# Nanobody substitutions against a DUF2750 domain-containing protein

The target is a DUF2750 domain-containing protein from Micromonosporaceae.

Target sequence: MTTSAAHAAAFRRELPDAGEVWTVLEDGAYIAPHKRTGQRAMPFWSRQSRAQKVVAQVPAYQGLDVISIPLEEWLGDLLPWLIQEDILVGVNWSGNRATGYDVDPRQVIDWFVPSRVLG

Starting nanobody, numbered sequentially rather than by an antibody scheme: EVQLVESGGGLVQPGGSLTLSCAASGFTFSTSKMAWYRQAPGKKRELVAYITSDGDTDYMDSVKGRFTISRDNAKNSVYLQMNSLRAEDTAVYYCAKLLPYITNPSEEYVLYWGQGTLVTVSS

Here is the predicted structure of the unmutated complex.
């Protein structure tokens, strides 16, 4: 299992128990950096400590505000907005370059909301 | 289904007052950040005011002291009290639900828009 795969598995495992997801704001706005493909992705972490580590060690993230979003608000408000804007979900990005897997927000919703509840 | 339904627009004289209302349904209103935007003919839509779930507010400079945004969580409603109206306040006014936790209320962070209500200020 790659490091990115392990971080993605941890994200999926940890979030239901945590009840909240972590991200960063730059000057009061969510960030969605462009990937090499040209698509944007917005970073999310399953623990505060994961987000804080990136802010501490990645120069582009220094000074960004780490915030939490309740899981229900993330699933109900933010992920639908990412779908509208064609922005991927960055899951537990890590390392000196803040890299990792980026996942379609529709798939992320499927991970945490059973299909019977959606339909 | 999410709905934001504006009302209270109309024709008013300069110096007059109007109250706009927005009834919300289809989402958890009490935790939402709500805003009013407006669009004059031939112009870009612009933020007028916003209000957080905790009741904190902010306004564009040209309306400060004249307009007041408020909310009633029991009625799932947000209001815009507009006093000392001027001709330049003529616009379609839109209720909006913003993404949570932002402090930069750019229109790109609007999740849902209402249909709009026209306010005309003319002598």
């Amino acid at each position: 299992m790659t490091t990115s795969a392990a971080h993605a598995a941890a994200f999926r495992r940890e979030l239901p128990d945590a009840g909240e997801v972590w991200t960063v704001l730059e000057d009061g706005a969510y960030i969605a950096p462009h990937k090499r493909t040209g698509q944007r992705a917005m970073p999310f972490w399953s623990r505060q400590s994961r987000a804080q580590k990136v802010v501490a060690q990645v120069p582009a993230y220094q000074g960004l505000d780490v915030i939490s979003i309740p899981l229900e608000e993330w699933l109900g408000d933010l992920l639908p907005w990412l779908i509208q804007e064609d922005i991927l979900v960055g899951v537990n990005w890590s390392g000196n370059r803040a890299t990792g897997y980026d996942v379609d927000p529709r798939q992320v919703i499927d991970w945490f909301v059973p299909s019977r509840v959606l339909g | 289904e999410v709905q934001l339904v504006e009302s209270g627009g109309g024709l008013v004289q300069p110096g007059g007052s109007l109250t706009l209302s927005c009834a919300a349904s289809g989402f958890t209103f009490s935790t939402s950040k709500m805003a009013w935007y407006r669009q004059a003919p031939g112009k870009k839509r612009e933020l007028v005011a916003y209000i957080t779930s905790d009741g904190d507010t902010d306004y564009m400079d040209s309306v400060k002291g004249r307009f007041t945004i408020s909310r009633d969580n029991a009625k799932n409603s947000v209001y815009l009290q507009m006093n000392s109206l001027r001709a330049e306040d003529t616009a379609v006014y839109y209720c909006a639900k913003l993404l949570p936790y932002i402090t930069n209320p750019s229109e790109e962070y609007v999740l849902y828009w209402g249909q709009g209500t026209l306010v005309t200020v003319s002598s």

All structures and binding outcomes here are computed predictions, not measurements.

## Y101K

If Y101K is made, the binder is predicted to bind the target far worse than the starting design does. In CDR3, Y101 rests against target I67, I69, P70 and E73 and hydrogen-bonds to E73. The lysine mutant cannot be placed reliably on the target. Although lysine could in principle pair with E73, it is probably a poor replacement for a ring on this largely nonpolar patch.

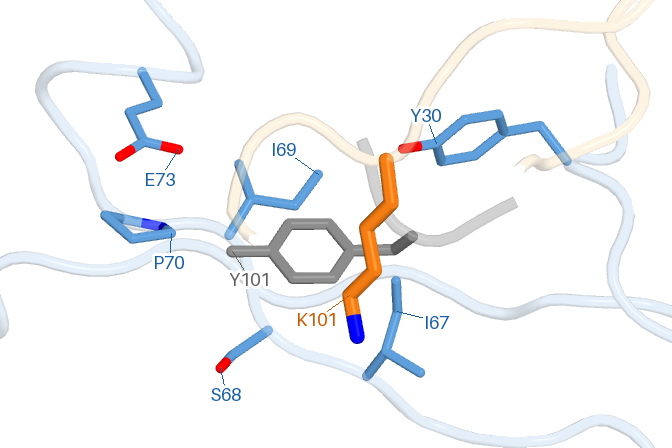
Y101K beside target I67, I69, P70 and E73, with the old side chain in gray, the new one in orange and target residues in blue. These views use one predicted model apiece and draw its polar contacts as dashes; the text counts only contacts that most of the models share.

## Y109M

The predicted binding verdict on Y109M is an improvement. The CDR3 tyrosine contacts target A29 and W81, whereas methionine lies against A29 and Y30. Binder N104 gains a hydrogen bond to the target's D27 backbone and contact with G28. Meanwhile, binder L99 loses target L78, and the backbone of binder E108 loses its hydrogen bond to W81. A flexible nonpolar side chain may let CDR3 settle better against the target's D27–Y30 loop. This mutant becomes the running best.

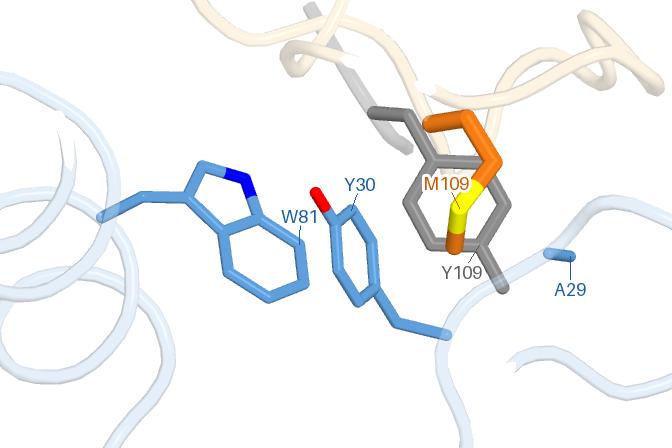
Y109M with target A29, Y30 and W81.

## P100N

The P100N mutant is expected to bind much less strongly than the running best. Binder P100 touches target E73 and makes a backbone hydrogen bond to Y30. With asparagine, no dependable binding mode emerges. Asparagine could offer the same backbone carbonyl, so the loss may reflect proline's role in holding CDR3 in shape.

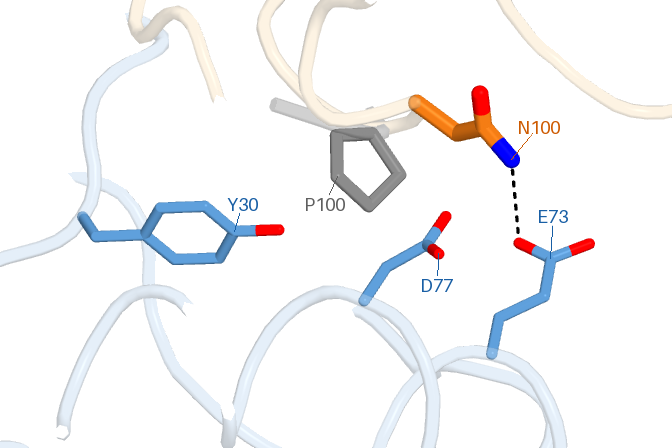
P100N near target Y30, E73 and D77.

## M109G

The computed effect of M109G on binding, judged against the running best, is a large reduction. Methionine covers target A29 and Y30, while glycine keeps no lasting contact with the target. A new salt bridge between binder E108 and target R40 does not compensate. Removing the side chain probably costs nonpolar packing and may also loosen CDR3.

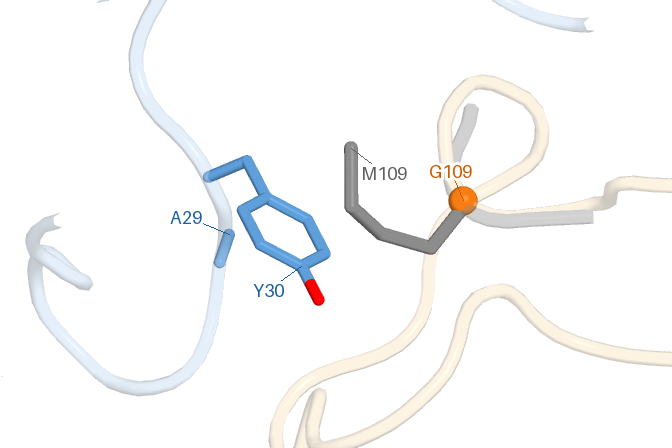
M109G alongside target A29 and Y30.

## T103L

The model suggests that T103L leaves affinity for the target far lower than before. Binder T103 pairs with target G28 through a hydrogen bond between their backbones, and the leucine mutant's placement is uncertain. A backbone contact alone does not explain a side-chain preference. Threonine's small, beta-branched side chain may support the local conformation that this bond needs.

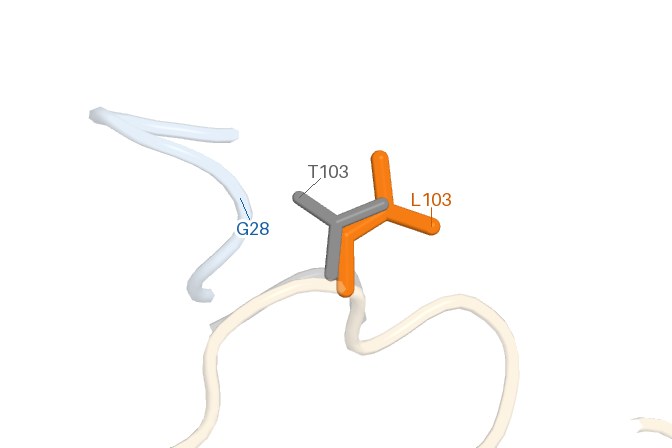
T103L next to target G28.

## L99S

If L99S were made, binding would be expected to suffer severely. In the running best, CDR3 residue L99 nestles against the rings of target Y30 and W81. The serine mutant yields no well-defined complex, plausibly because a short, polar side chain leaves this hydrophobic space unfilled.

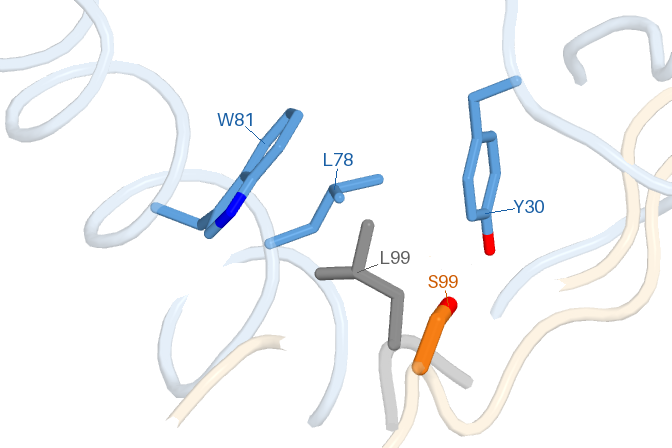
L99S laid onto the earlier design's pose, with target Y30, L78 and W81.

## I102T

With I102T, the binder is predicted to bind far worse. The CDR3 isoleucine leans on target Y30, while threonine gives up that contact and hydrogen-bonds to the backbone of target G28. Binder L99 also regains target L78. Both side chains at 102 are beta-branched, which suggests that nonpolar coverage of Y30 is worth more than the added hydrogen bond.

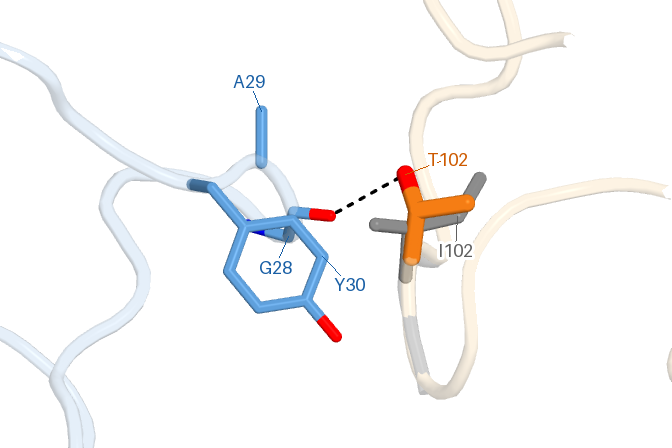
I102T beside target G28, A29 and Y30.

## L99Y

For L99Y, the modeled verdict is greatly worsened binding. Leucine fits against target Y30 and W81, but with tyrosine the binder finds no convincing position. Aromatic neighbors do not necessarily call for another ring, and tyrosine may be too large and rigid for this space.

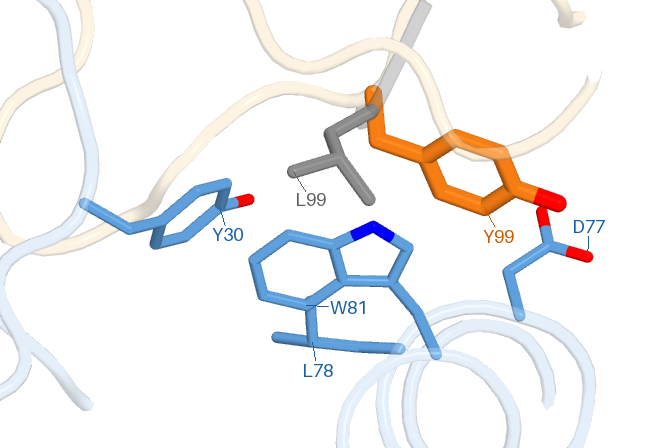
L99Y superimposed on the earlier design's pose, with target Y30, D77, L78 and W81.

## Y101M/E108M/V110Y

The Y101M/E108M/V110Y mutant is predicted to bind much less strongly. Beforehand, binder Y101 contacts target I67, I69, P70 and E73, while binder E108 and V110 only graze target W81. The mutant complex is too uncertain for its contacts to be read. Loss of the ring at 101 is a plausible cause, but the effects of these CDR3 substitutions cannot be separated.

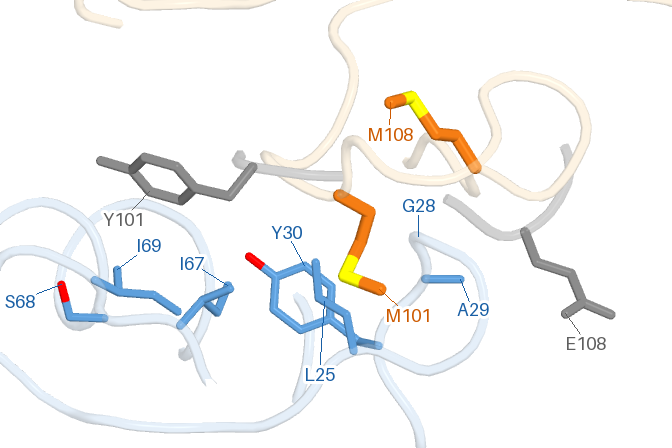
Y101M and E108M laid onto the earlier design's pose, with target residues including L25, A29, Y30, I67 and I69.

## L99V/I102V/L111Y

Against the running best, the predicted effect of L99V/I102V/L111Y is a steep drop in binding. All three original CDR3 residues touch the target: L99 at Y30 and W81, I102 at Y30, and L111 at D77 and W81. No reliable arrangement is found for the mutant. The valines may thin the packing around Y30 and the tyrosine may crowd the target's helix, though no single substitution can be blamed.

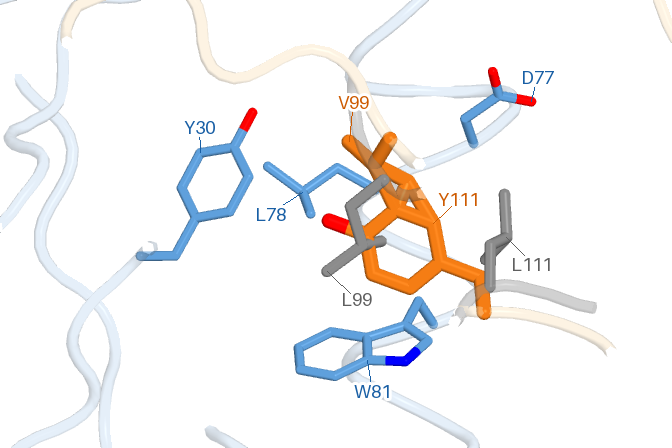
L111Y and L99V overlaid on the earlier design's pose, with target Y30, D77, L78 and W81.

## I102V

Modeling suggests that I102V alone leaves affinity lower than before. Valine still reaches target Y30, but nearby contacts shift. Binder M109 trades target A29 for W81, binder E107 picks up A29, and binder L99 regains target L78. The penalty is milder than with threonine, consistent with a position that needs nonpolar character and also benefits from isoleucine's extra carbon.

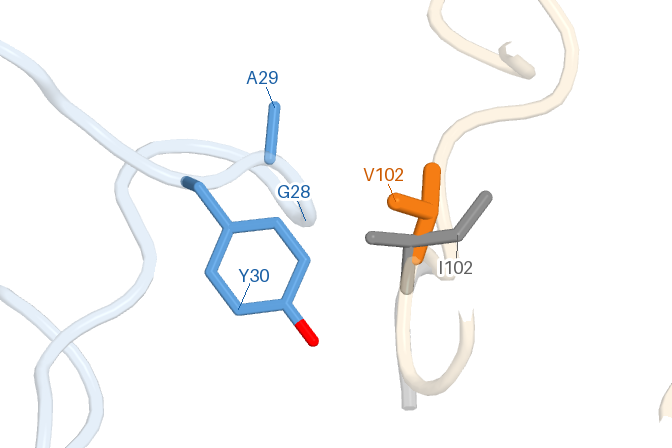
I102V with target G28, A29 and Y30.

## L99M

If L99M were made, predicted binding would be badly compromised. Leucine's fit against target Y30 and W81 gives way to a poorly determined complex, even though methionine is hydrophobic and similar in size. Together with the serine and tyrosine mutants, this points to a need for leucine's particular shape. The running best still carries only Y109M.

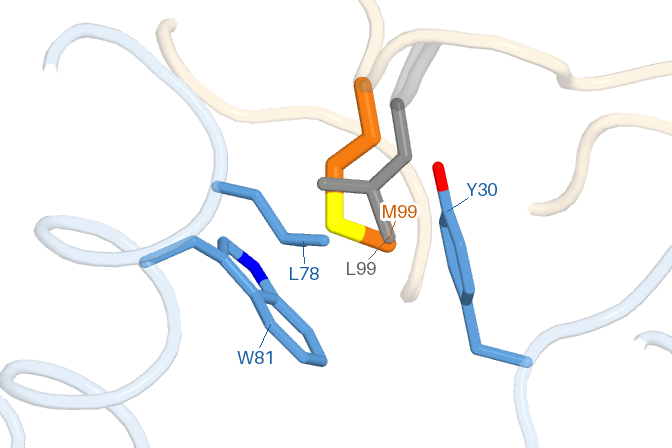
L99M among target Y30, L78 and W81.

## L111S

If L111S is made, the binder is expected to bind the target better. Leucine contacts D77 and W81 on a target helix, and serine keeps only W81. Binder P100 now reaches D77, while binder Y101 loses target I67. A small polar residue may suit the surroundings of the acidic D77 better than leucine does, or give CDR3 room to shift. L111S joins Y109M in the running best.

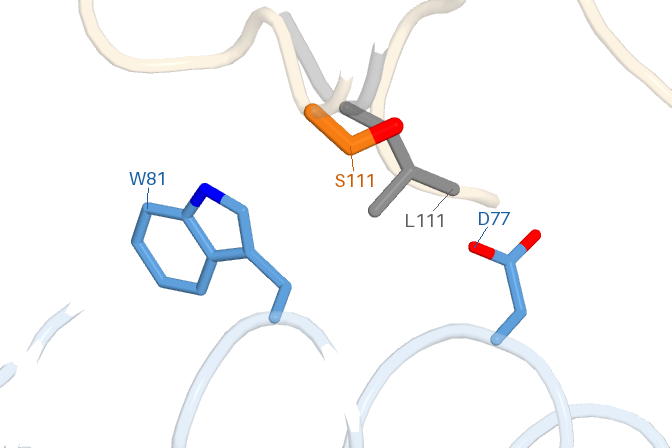
L111S beside target D77 and W81.

## K33Y/D56S/Y101F

The computed verdict on K33Y/D56S/Y101F is improved binding. Binder positions 33 in CDR1 and 56 in CDR2 make no persistent target contact before or after. Phenylalanine at 101 retains the packing against target I69, P70 and E73 but lacks the hydroxyl that bonded to E73. That bond appears dispensable in this combination. The contacts do not explain the gain, and it cannot be assigned to any one substitution. All three are carried into the running best.

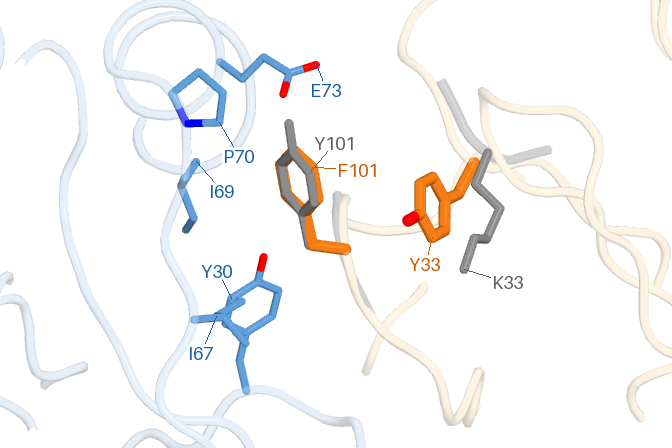
Y101F and K33Y, shown with target Y30, I67, I69, P70 and E73.

## M109W

The M109W mutant is predicted to bind far less strongly than the running best. Tryptophan keeps methionine's contacts with target A29 and Y30 and adds W81. Binder I102 gains A29, and binder F101 gains target I67 but loses E73. The added contacts do not account for a decline. The bulky ring may push CDR3 into a less favorable position, which would also fit methionine's advantage over tyrosine.

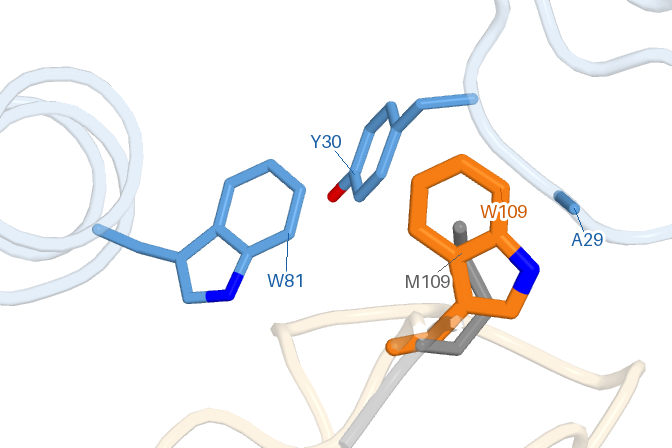
M109W against target A29, Y30 and W81.

## The resulting design: K33Y/D56S/Y101F/Y109M/L111S

The best design overall has this sequence: EVQLVESGGGLVQPGGSLTLSCAASGFTFSTSYMAWYRQAPGKKRELVAYITSDGSTDYMDSVKGRFTISRDNAKNSVYLQMNSLRAEDTAVYYCAKLLPFITNPSEEMVSYWGQGTLVTVSS

It is predicted to bind far better than the starting nanobody, and its interface is modeled with confidence. CDR3 supplies nearly all the contacts, including a salt bridge from K97 to target D77 that was present at the start. In this complex, binder L99 touches target L78 as well as Y30 and W81, binder T31 hydrogen-bonds to target E73, and the backbone of binder S111 hydrogen-bonds to target Q84.

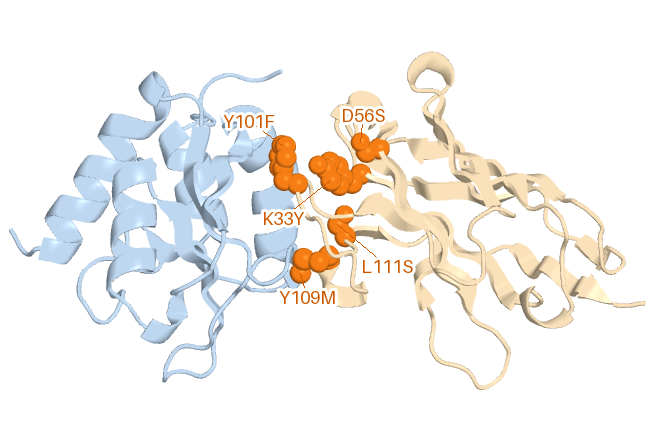
The whole final complex, with the target in pale blue, the binder in pale orange and side chains that differ from the start as orange spheres.

## What this target wants from a binder

The predictions favor a CDR3 that surrounds target Y30 with well-fitted, nonaromatic hydrophobic side chains: leucine at 99, isoleucine at 102 and methionine at 109. They favor an aromatic ring at binder 101 against target I69, P70 and E73, where phenylalanine serves in the best design. Binder P100 and T103 are worth keeping, probably because they position backbone hydrogen bonds to the target loop. At binder 111, beside target W81, a small serine is preferred to leucine. Binder K97 and N104 provide polar links to target D77 and D27/G28, respectively, though neither was varied.

The predictions argue against lysine at binder 101, polar or shorter side chains at 102, and either glycine or a bulky ring at 109. At 99, even the conservative change to methionine is disfavored. An extra hydrogen bond, salt bridge or aromatic contact is not enough to raise predicted affinity when the fit around target Y30 is disturbed.